Substitutions in a minibinder against a Thioalkalivibrio gamma-glutamylcyclotransferase family protein

The target was a gamma-glutamylcyclotransferase family protein from an unclassified Thioalkalivibrio.

Target sequence: MSSPFIDLFVYGTLKRGYANFAAHCGHALEVVPASVPGWLYHLPHGYPGAVIAQERILAEGSDDPEADAALQWRHDPPASPAPVSGYDRIQGEIMRLPEPRRSLPPVDRLEDFRADGRGMYRRALVLADPDPSSGSGPASGPRPVWMYWMPEIPAGRYLRRGVWPEG

Starting minibinder sequence: MSEKFEKAFEDLSPRMLQILEYRLKRLEKDLKAKGKPFDYDAYEDVLDEAEEDFKQSFKDMYENLSQ

Nothing here was measured; all structures and binding effects were predicted.

The first mutant carried Ser57Leu in binder helix 2, where serine only grazed target Arg109 and Leu110. With this substitution introduced, predicted affinity rose sharply, and the mutant became the template, the design on which further substitutions were made. Leucine packed against target Arg109, probably covering the hydrocarbon stem that serine was too short to reach well. Elsewhere, binder Arg15 gained contact with target Met120, and binder Asp53 no longer sat near the like charge of target Asp112.

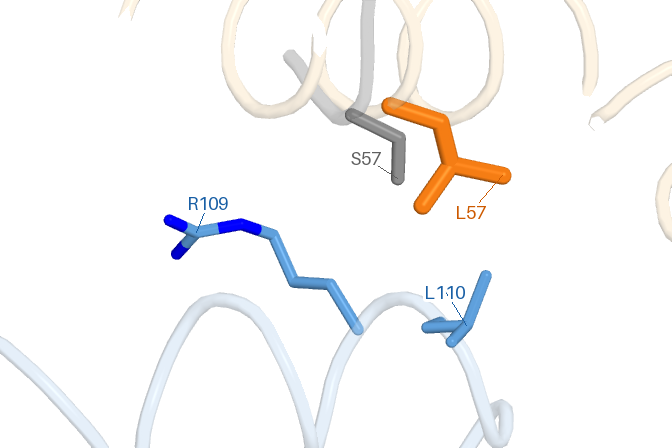
Ser57Leu beside target Arg109 and Leu110, with the old side chain in gray, the new one in orange and target residues in blue. Throughout, dashed lines are the polar contacts of just the one model drawn; the text counts only contacts that most of the models share.

Leu57Phe put an aromatic ring in place of the leucine resting on target Arg109. In the model, it appeared to impair binding. The ring reached both Arg109 and Leu110 of the target, but binder Met61 left target Ala23 and His24, and binder Asp53 again approached target Asp112. The extra bulk may have shifted helix 2.

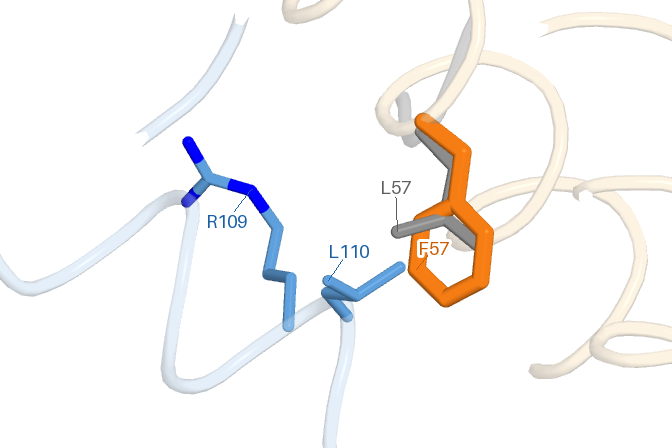
Leu57Phe beside target Arg109 and Leu110.

Leu57Trp replaced the same leucine, against target Arg109, with a still larger side chain. Calculations indicated that it strongly disfavored complex formation, so Leu57 stayed. Tryptophan lay on target Leu110 instead of Arg109, and packing was lost elsewhere at target His24, Tyr47 and Met120. The site seemed to suit a medium-sized aliphatic residue better than a rigid ring.

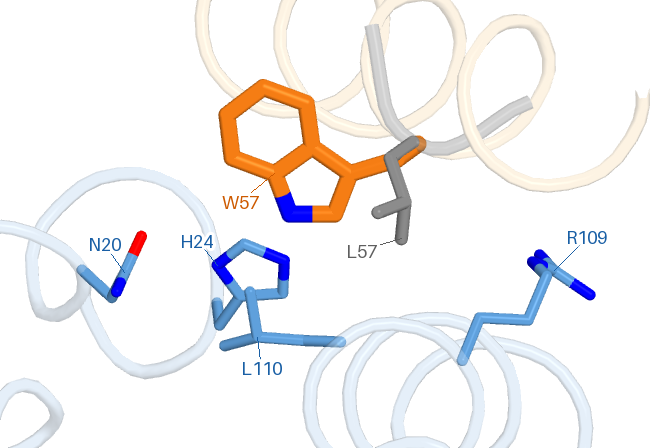
Leu57Trp with target Asn20, His24, Arg109 and Leu110.

Ile19Asp introduced a charge in binder helix 1, where isoleucine lay against target Asp112 and Met120. Compared with the template, its predicted binding was judged far worse. The mutant could not be placed reliably on the target, so its contacts were unknown. A carboxylate here would plausibly repel Asp112 while depriving Met120 of a nonpolar partner.

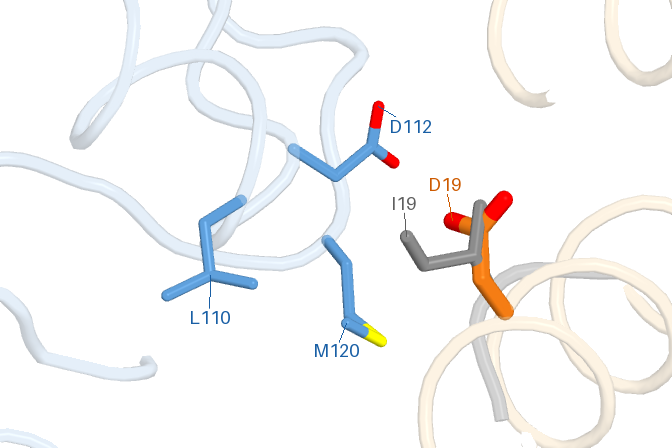
Ile19Asp laid onto the template's pose, with target Leu110, Asp112 and Met120.

Arg26Pro removed a helix 1 arginine that leaned on target Arg118 despite their shared positive charge. It made for a worse predicted binder. Proline kept no consistent contact with the target, although binder Glu21 gained packing on target His45. Lacking an amide hydrogen, proline may have disturbed the helix that carried much of the interface.

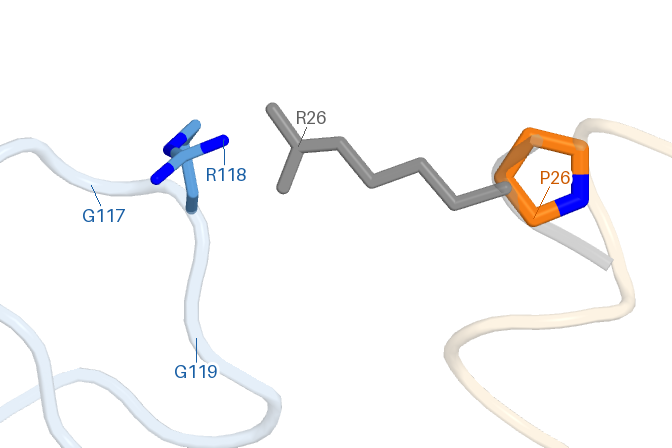
Arg26Pro near target Gly117, Arg118 and Gly119.

Leu17Tyr changed a helix 1 leucine that touched target His45. With tyrosine introduced, predicted affinity held steady, and the template was kept. The ring rested on the same histidine and no other contacts changed, suggesting that either side chain provided enough surface there.

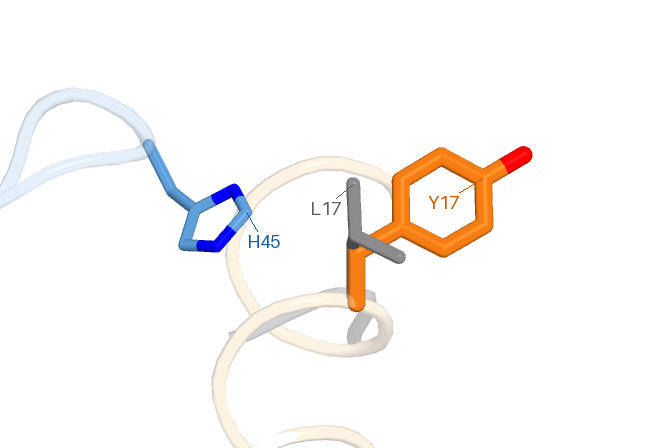
Leu17Tyr next to target His45.

Arg26Asp reversed the charge of the binder residue lying against target Arg118. It appeared to have essentially no effect on modelled binding and was not carried forward. Aspartate formed a salt bridge with Arg118, but the loss of packing and the return of binder Asp53 toward target Asp112 may have offset this. Since arginine was replaceable, the proline result more likely reflected a backbone effect.

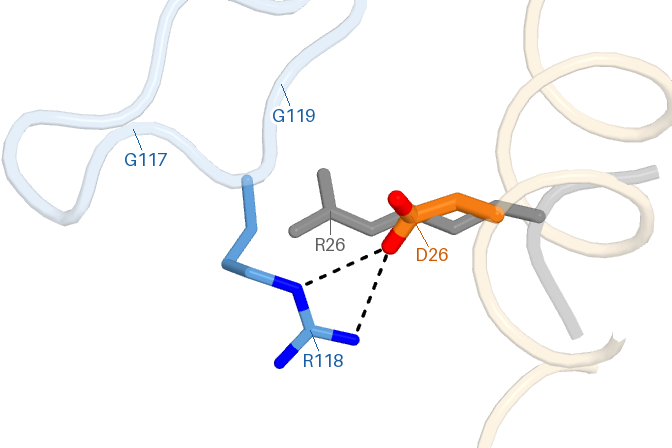
Arg26Asp near target Gly117, Arg118 and Gly119.

Arg15Trp replaced a helix 1 arginine that packed against target Tyr47 and Met120, hydrogen-bonded to the Leu110 backbone and formed a salt bridge with Glu111. Calculations indicated that it disfavored complex formation. Tryptophan kept that hydrogen bond, added a backbone bond to target Tyr47, and spread over Tyr47, Glu111, Met120 and Tyr121. However, the salt bridge was gone, binder Ile19 left target Met120, and binder Tyr22 lost its bond to target Gly119. Broader packing apparently could not repay these losses.

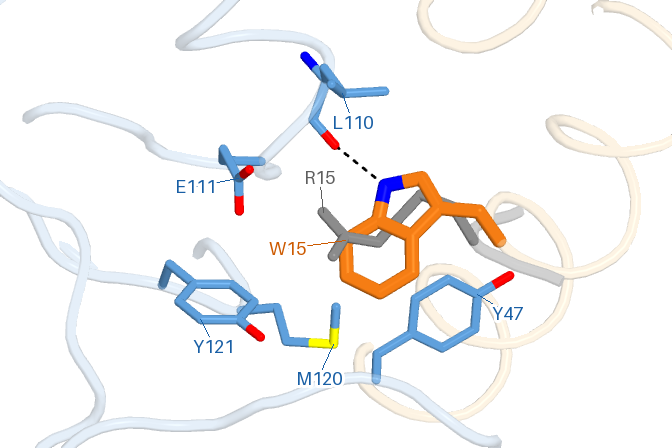
Arg15Trp among target Tyr47, Leu110, Glu111, Met120 and Tyr121.

Ile19Val trimmed a methyl group from the binder residue touching target Asp112 and Met120. Set against the template, its computed binding was judged worse. Valine reached both partners, but binder Asp11, Arg15 and Met61 lost contacts with target Tyr47, Met120 and His24, respectively. The full bulk of isoleucine may have helped seat the binder.

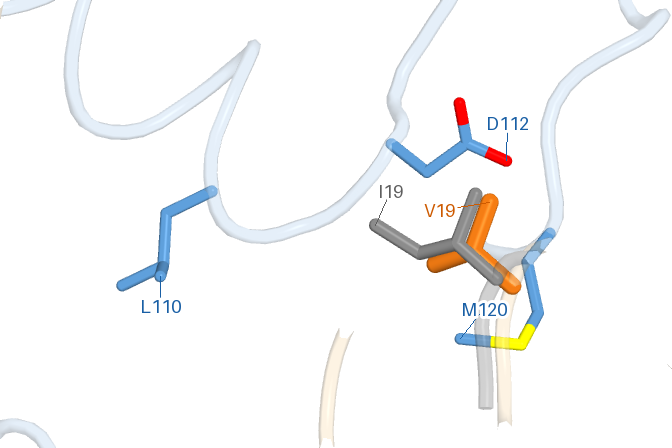
Ile19Val with target Leu110, Asp112 and Met120.

Arg15Phe put a wholly nonpolar side chain where arginine bonded to target Glu111 and the Leu110 backbone. The prediction was for a far worse binder. Phenylalanine touched target Tyr47 and Leu110 but made neither polar interaction, while binder Leu17 slipped off target His45 and binder Gln18 off target Tyr47. Unlike tryptophan, its side chain could not donate a hydrogen bond, which may explain the larger loss.

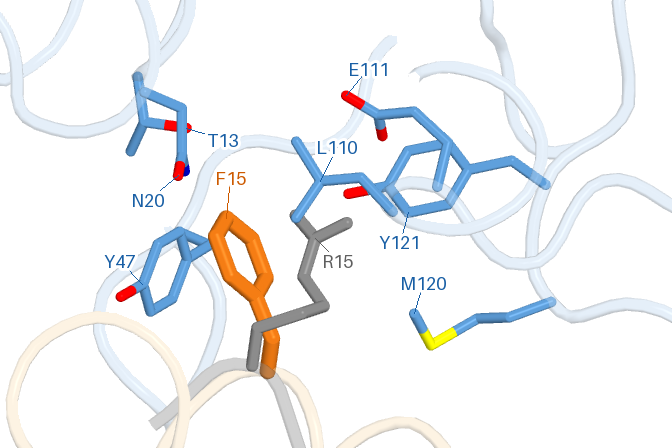
Arg15Phe among target residues including Tyr47, Leu110 and Glu111.

Leu65Met altered the end of binder helix 2, where leucine covered target Ala22 and Ala23. With methionine in place, expected affinity stayed about level, and the template retained leucine. Methionine found no lasting partner, and binder Met61 left target Ala23, while binder Arg15 gained a backbone hydrogen bond to target Tyr47. Packing by residue 65 probably contributed little.

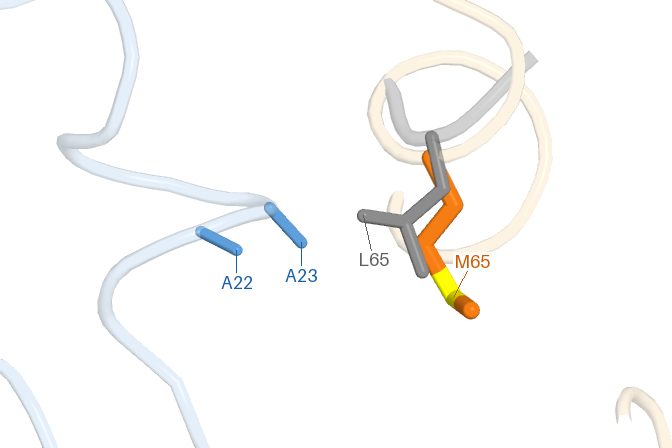
Leu65Met beside target Ala22 and Ala23.

Ile19Asn placed a neutral amide where isoleucine met target Asp112 and Met120. It appeared to weaken predicted binding. Asparagine kept only Asp112, and binder Arg15 and Tyr22 lost their respective links to target Met120 and the Gly119 backbone. New contacts from the binder's N-terminal region to target Asn20, Ala22 and His45 did not compensate. As with aspartate and valine, too little nonpolar surface was a likely cause.

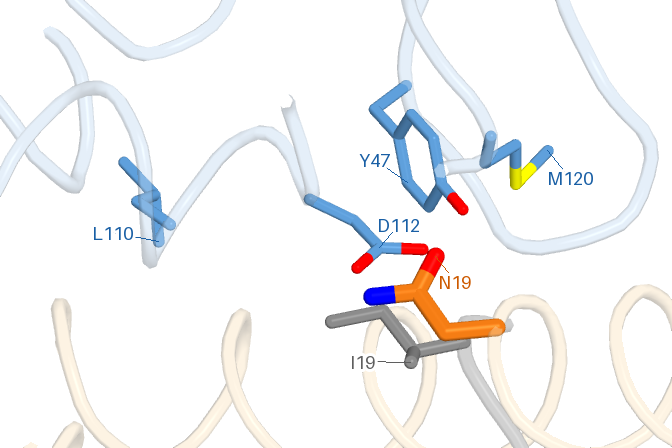
Ile19Asn with target Tyr47, Leu110, Asp112 and Met120.

Gln56Asp put an acid in place of a helix 2 glutamine that rested on target Arg109. Calculations indicated that it was neutral toward complex formation, and it was not adopted. Aspartate only brushed Arg109 and formed no salt bridge, perhaps because it was too short. New contacts from binder Pro14 and Arg15 to target Tyr47 may have balanced the lost packing.

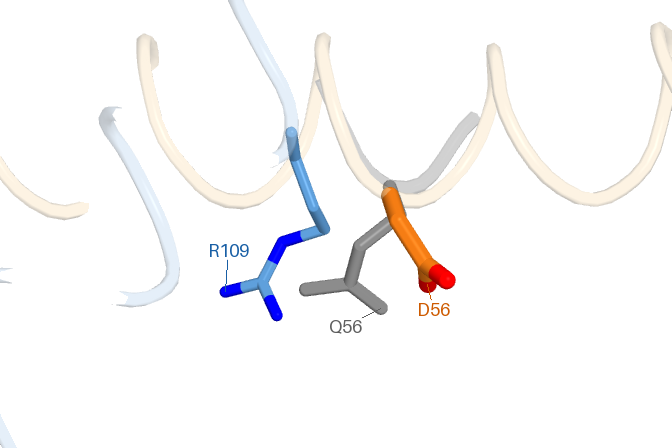
Gln56Asp next to target Arg109.

Gln18Gly removed a helix 1 side chain that lay against target His45, Tyr47 and Met120. Its predicted binding was judged better than the template's, and this mutant, which also carried Leu57, became the new template. Glycine scarcely reached those residues, but binder Arg15 gained a hydrogen bond to target Thr13 and packing on Leu110, while leaving Met120. Binder Glu21 settled against target His45, and binder Asp11 lost its backbone bond to target Tyr47. Removing glutamine may have relieved crowding enough to outweigh glycine's usual cost to a helix.

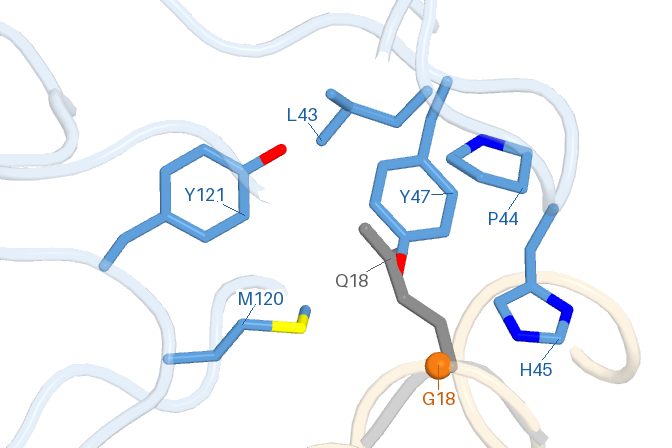
Gln18Gly among target residues including His45, Tyr47 and Met120.

Asp60Leu replaced a helix 2 aspartate that touched target Pro106 and formed a salt bridge with Arg109. It made for an essentially unchanged binder in the calculations and was not kept. Leucine gave up the salt bridge and packed against target His24 and Pro106. Binder Leu57 and Asn64 gained packing, but Met61 lost its own and Asn64 lost a hydrogen bond, so gains and losses probably cancelled.

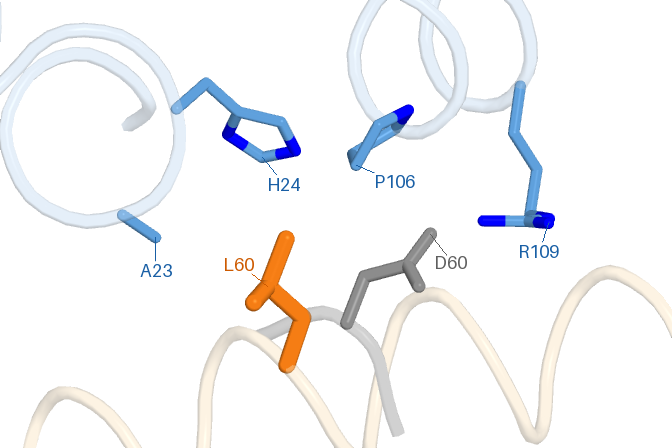
Asp60Leu with target Ala23, His24, Pro106 and Arg109.

Arg15Trp was repeated on the Gly18 template, where arginine touched target Tyr47 and bonded to Thr13, Glu111 and the Leu110 backbone. With tryptophan introduced, predicted affinity fell steeply. The ring again covered target Tyr47, Glu111, Met120 and Tyr121, but made no hydrogen bonds, and binder Glu21 lost its packing on target His45. The penalty was probably larger this time because more polar interactions were sacrificed.

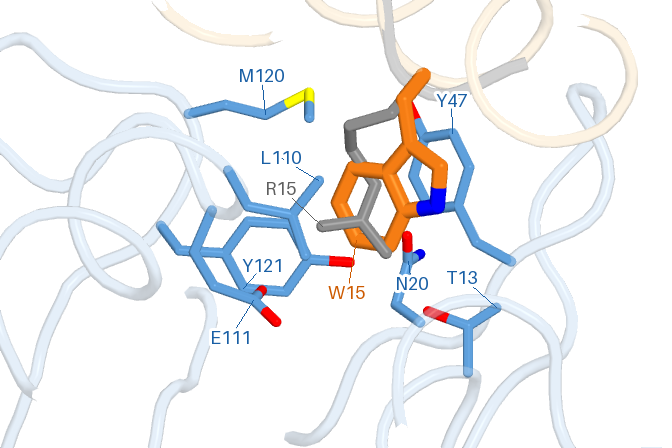
Arg15Trp among target residues including Thr13, Tyr47, Leu110 and Glu111.

Leu12Tyr enlarged a helix 1 residue that made only glancing contact with target Asn20 and Leu110. It appeared to impair modelled binding severely. Tyrosine made no stable contact with the target, and binder Met61 left target Ala23. These small changes did not explain so large an effect; the ring may have disrupted packing within the binder itself.

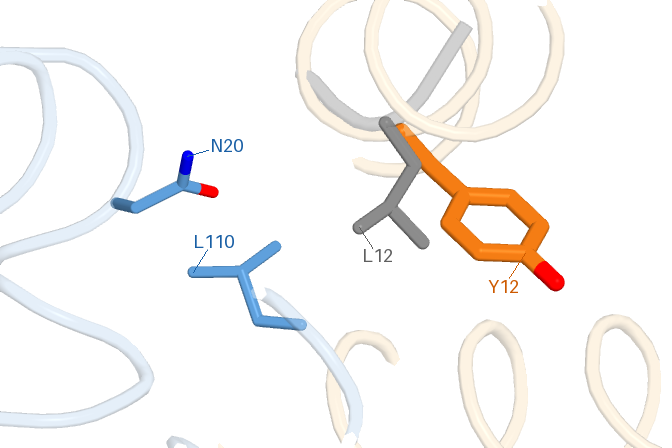
Leu12Tyr near target Asn20 and Leu110.

The best design overall combined Ser57Leu and Gln18Gly. It was predicted to bind far better than the starting minibinder, and its interface was modelled with confidence.

Final sequence: MSEKFEKAFEDLSPRMLGILEYRLKRLEKDLKAKGKPFDYDAYEDVLDEAEEDFKQLFKDMYENLSQ

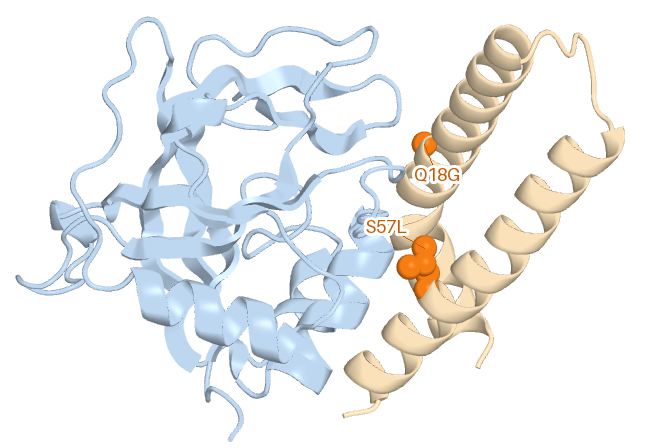
The whole final complex, with the target in pale blue, the binder in pale orange and the Gln18Gly and Ser57Leu sites as orange spheres.

The predictions favored an interface carried by binder positions 15, 19 and 57. At 15 they preferred arginine, able to bond to target Thr13, Glu111 and the Leu110 backbone while lying against Tyr47. At 19 they preferred isoleucine against target Asp112 and Met120, and at 57 a medium-sized aliphatic residue, leucine, against target Arg109. They also favored glycine over glutamine at 18, suggesting that this spot facing target His45, Tyr47 and Met120 benefited from extra room.

Binder positions 17, 26, 56, 60 and 65 each tolerated a substitution without predicted gain, even where it added a salt bridge or new packing. The changes the predictions disfavored were aromatic rings at 15 and 57, tyrosine at 12, smaller, polar or acidic residues at 19, and proline at 26.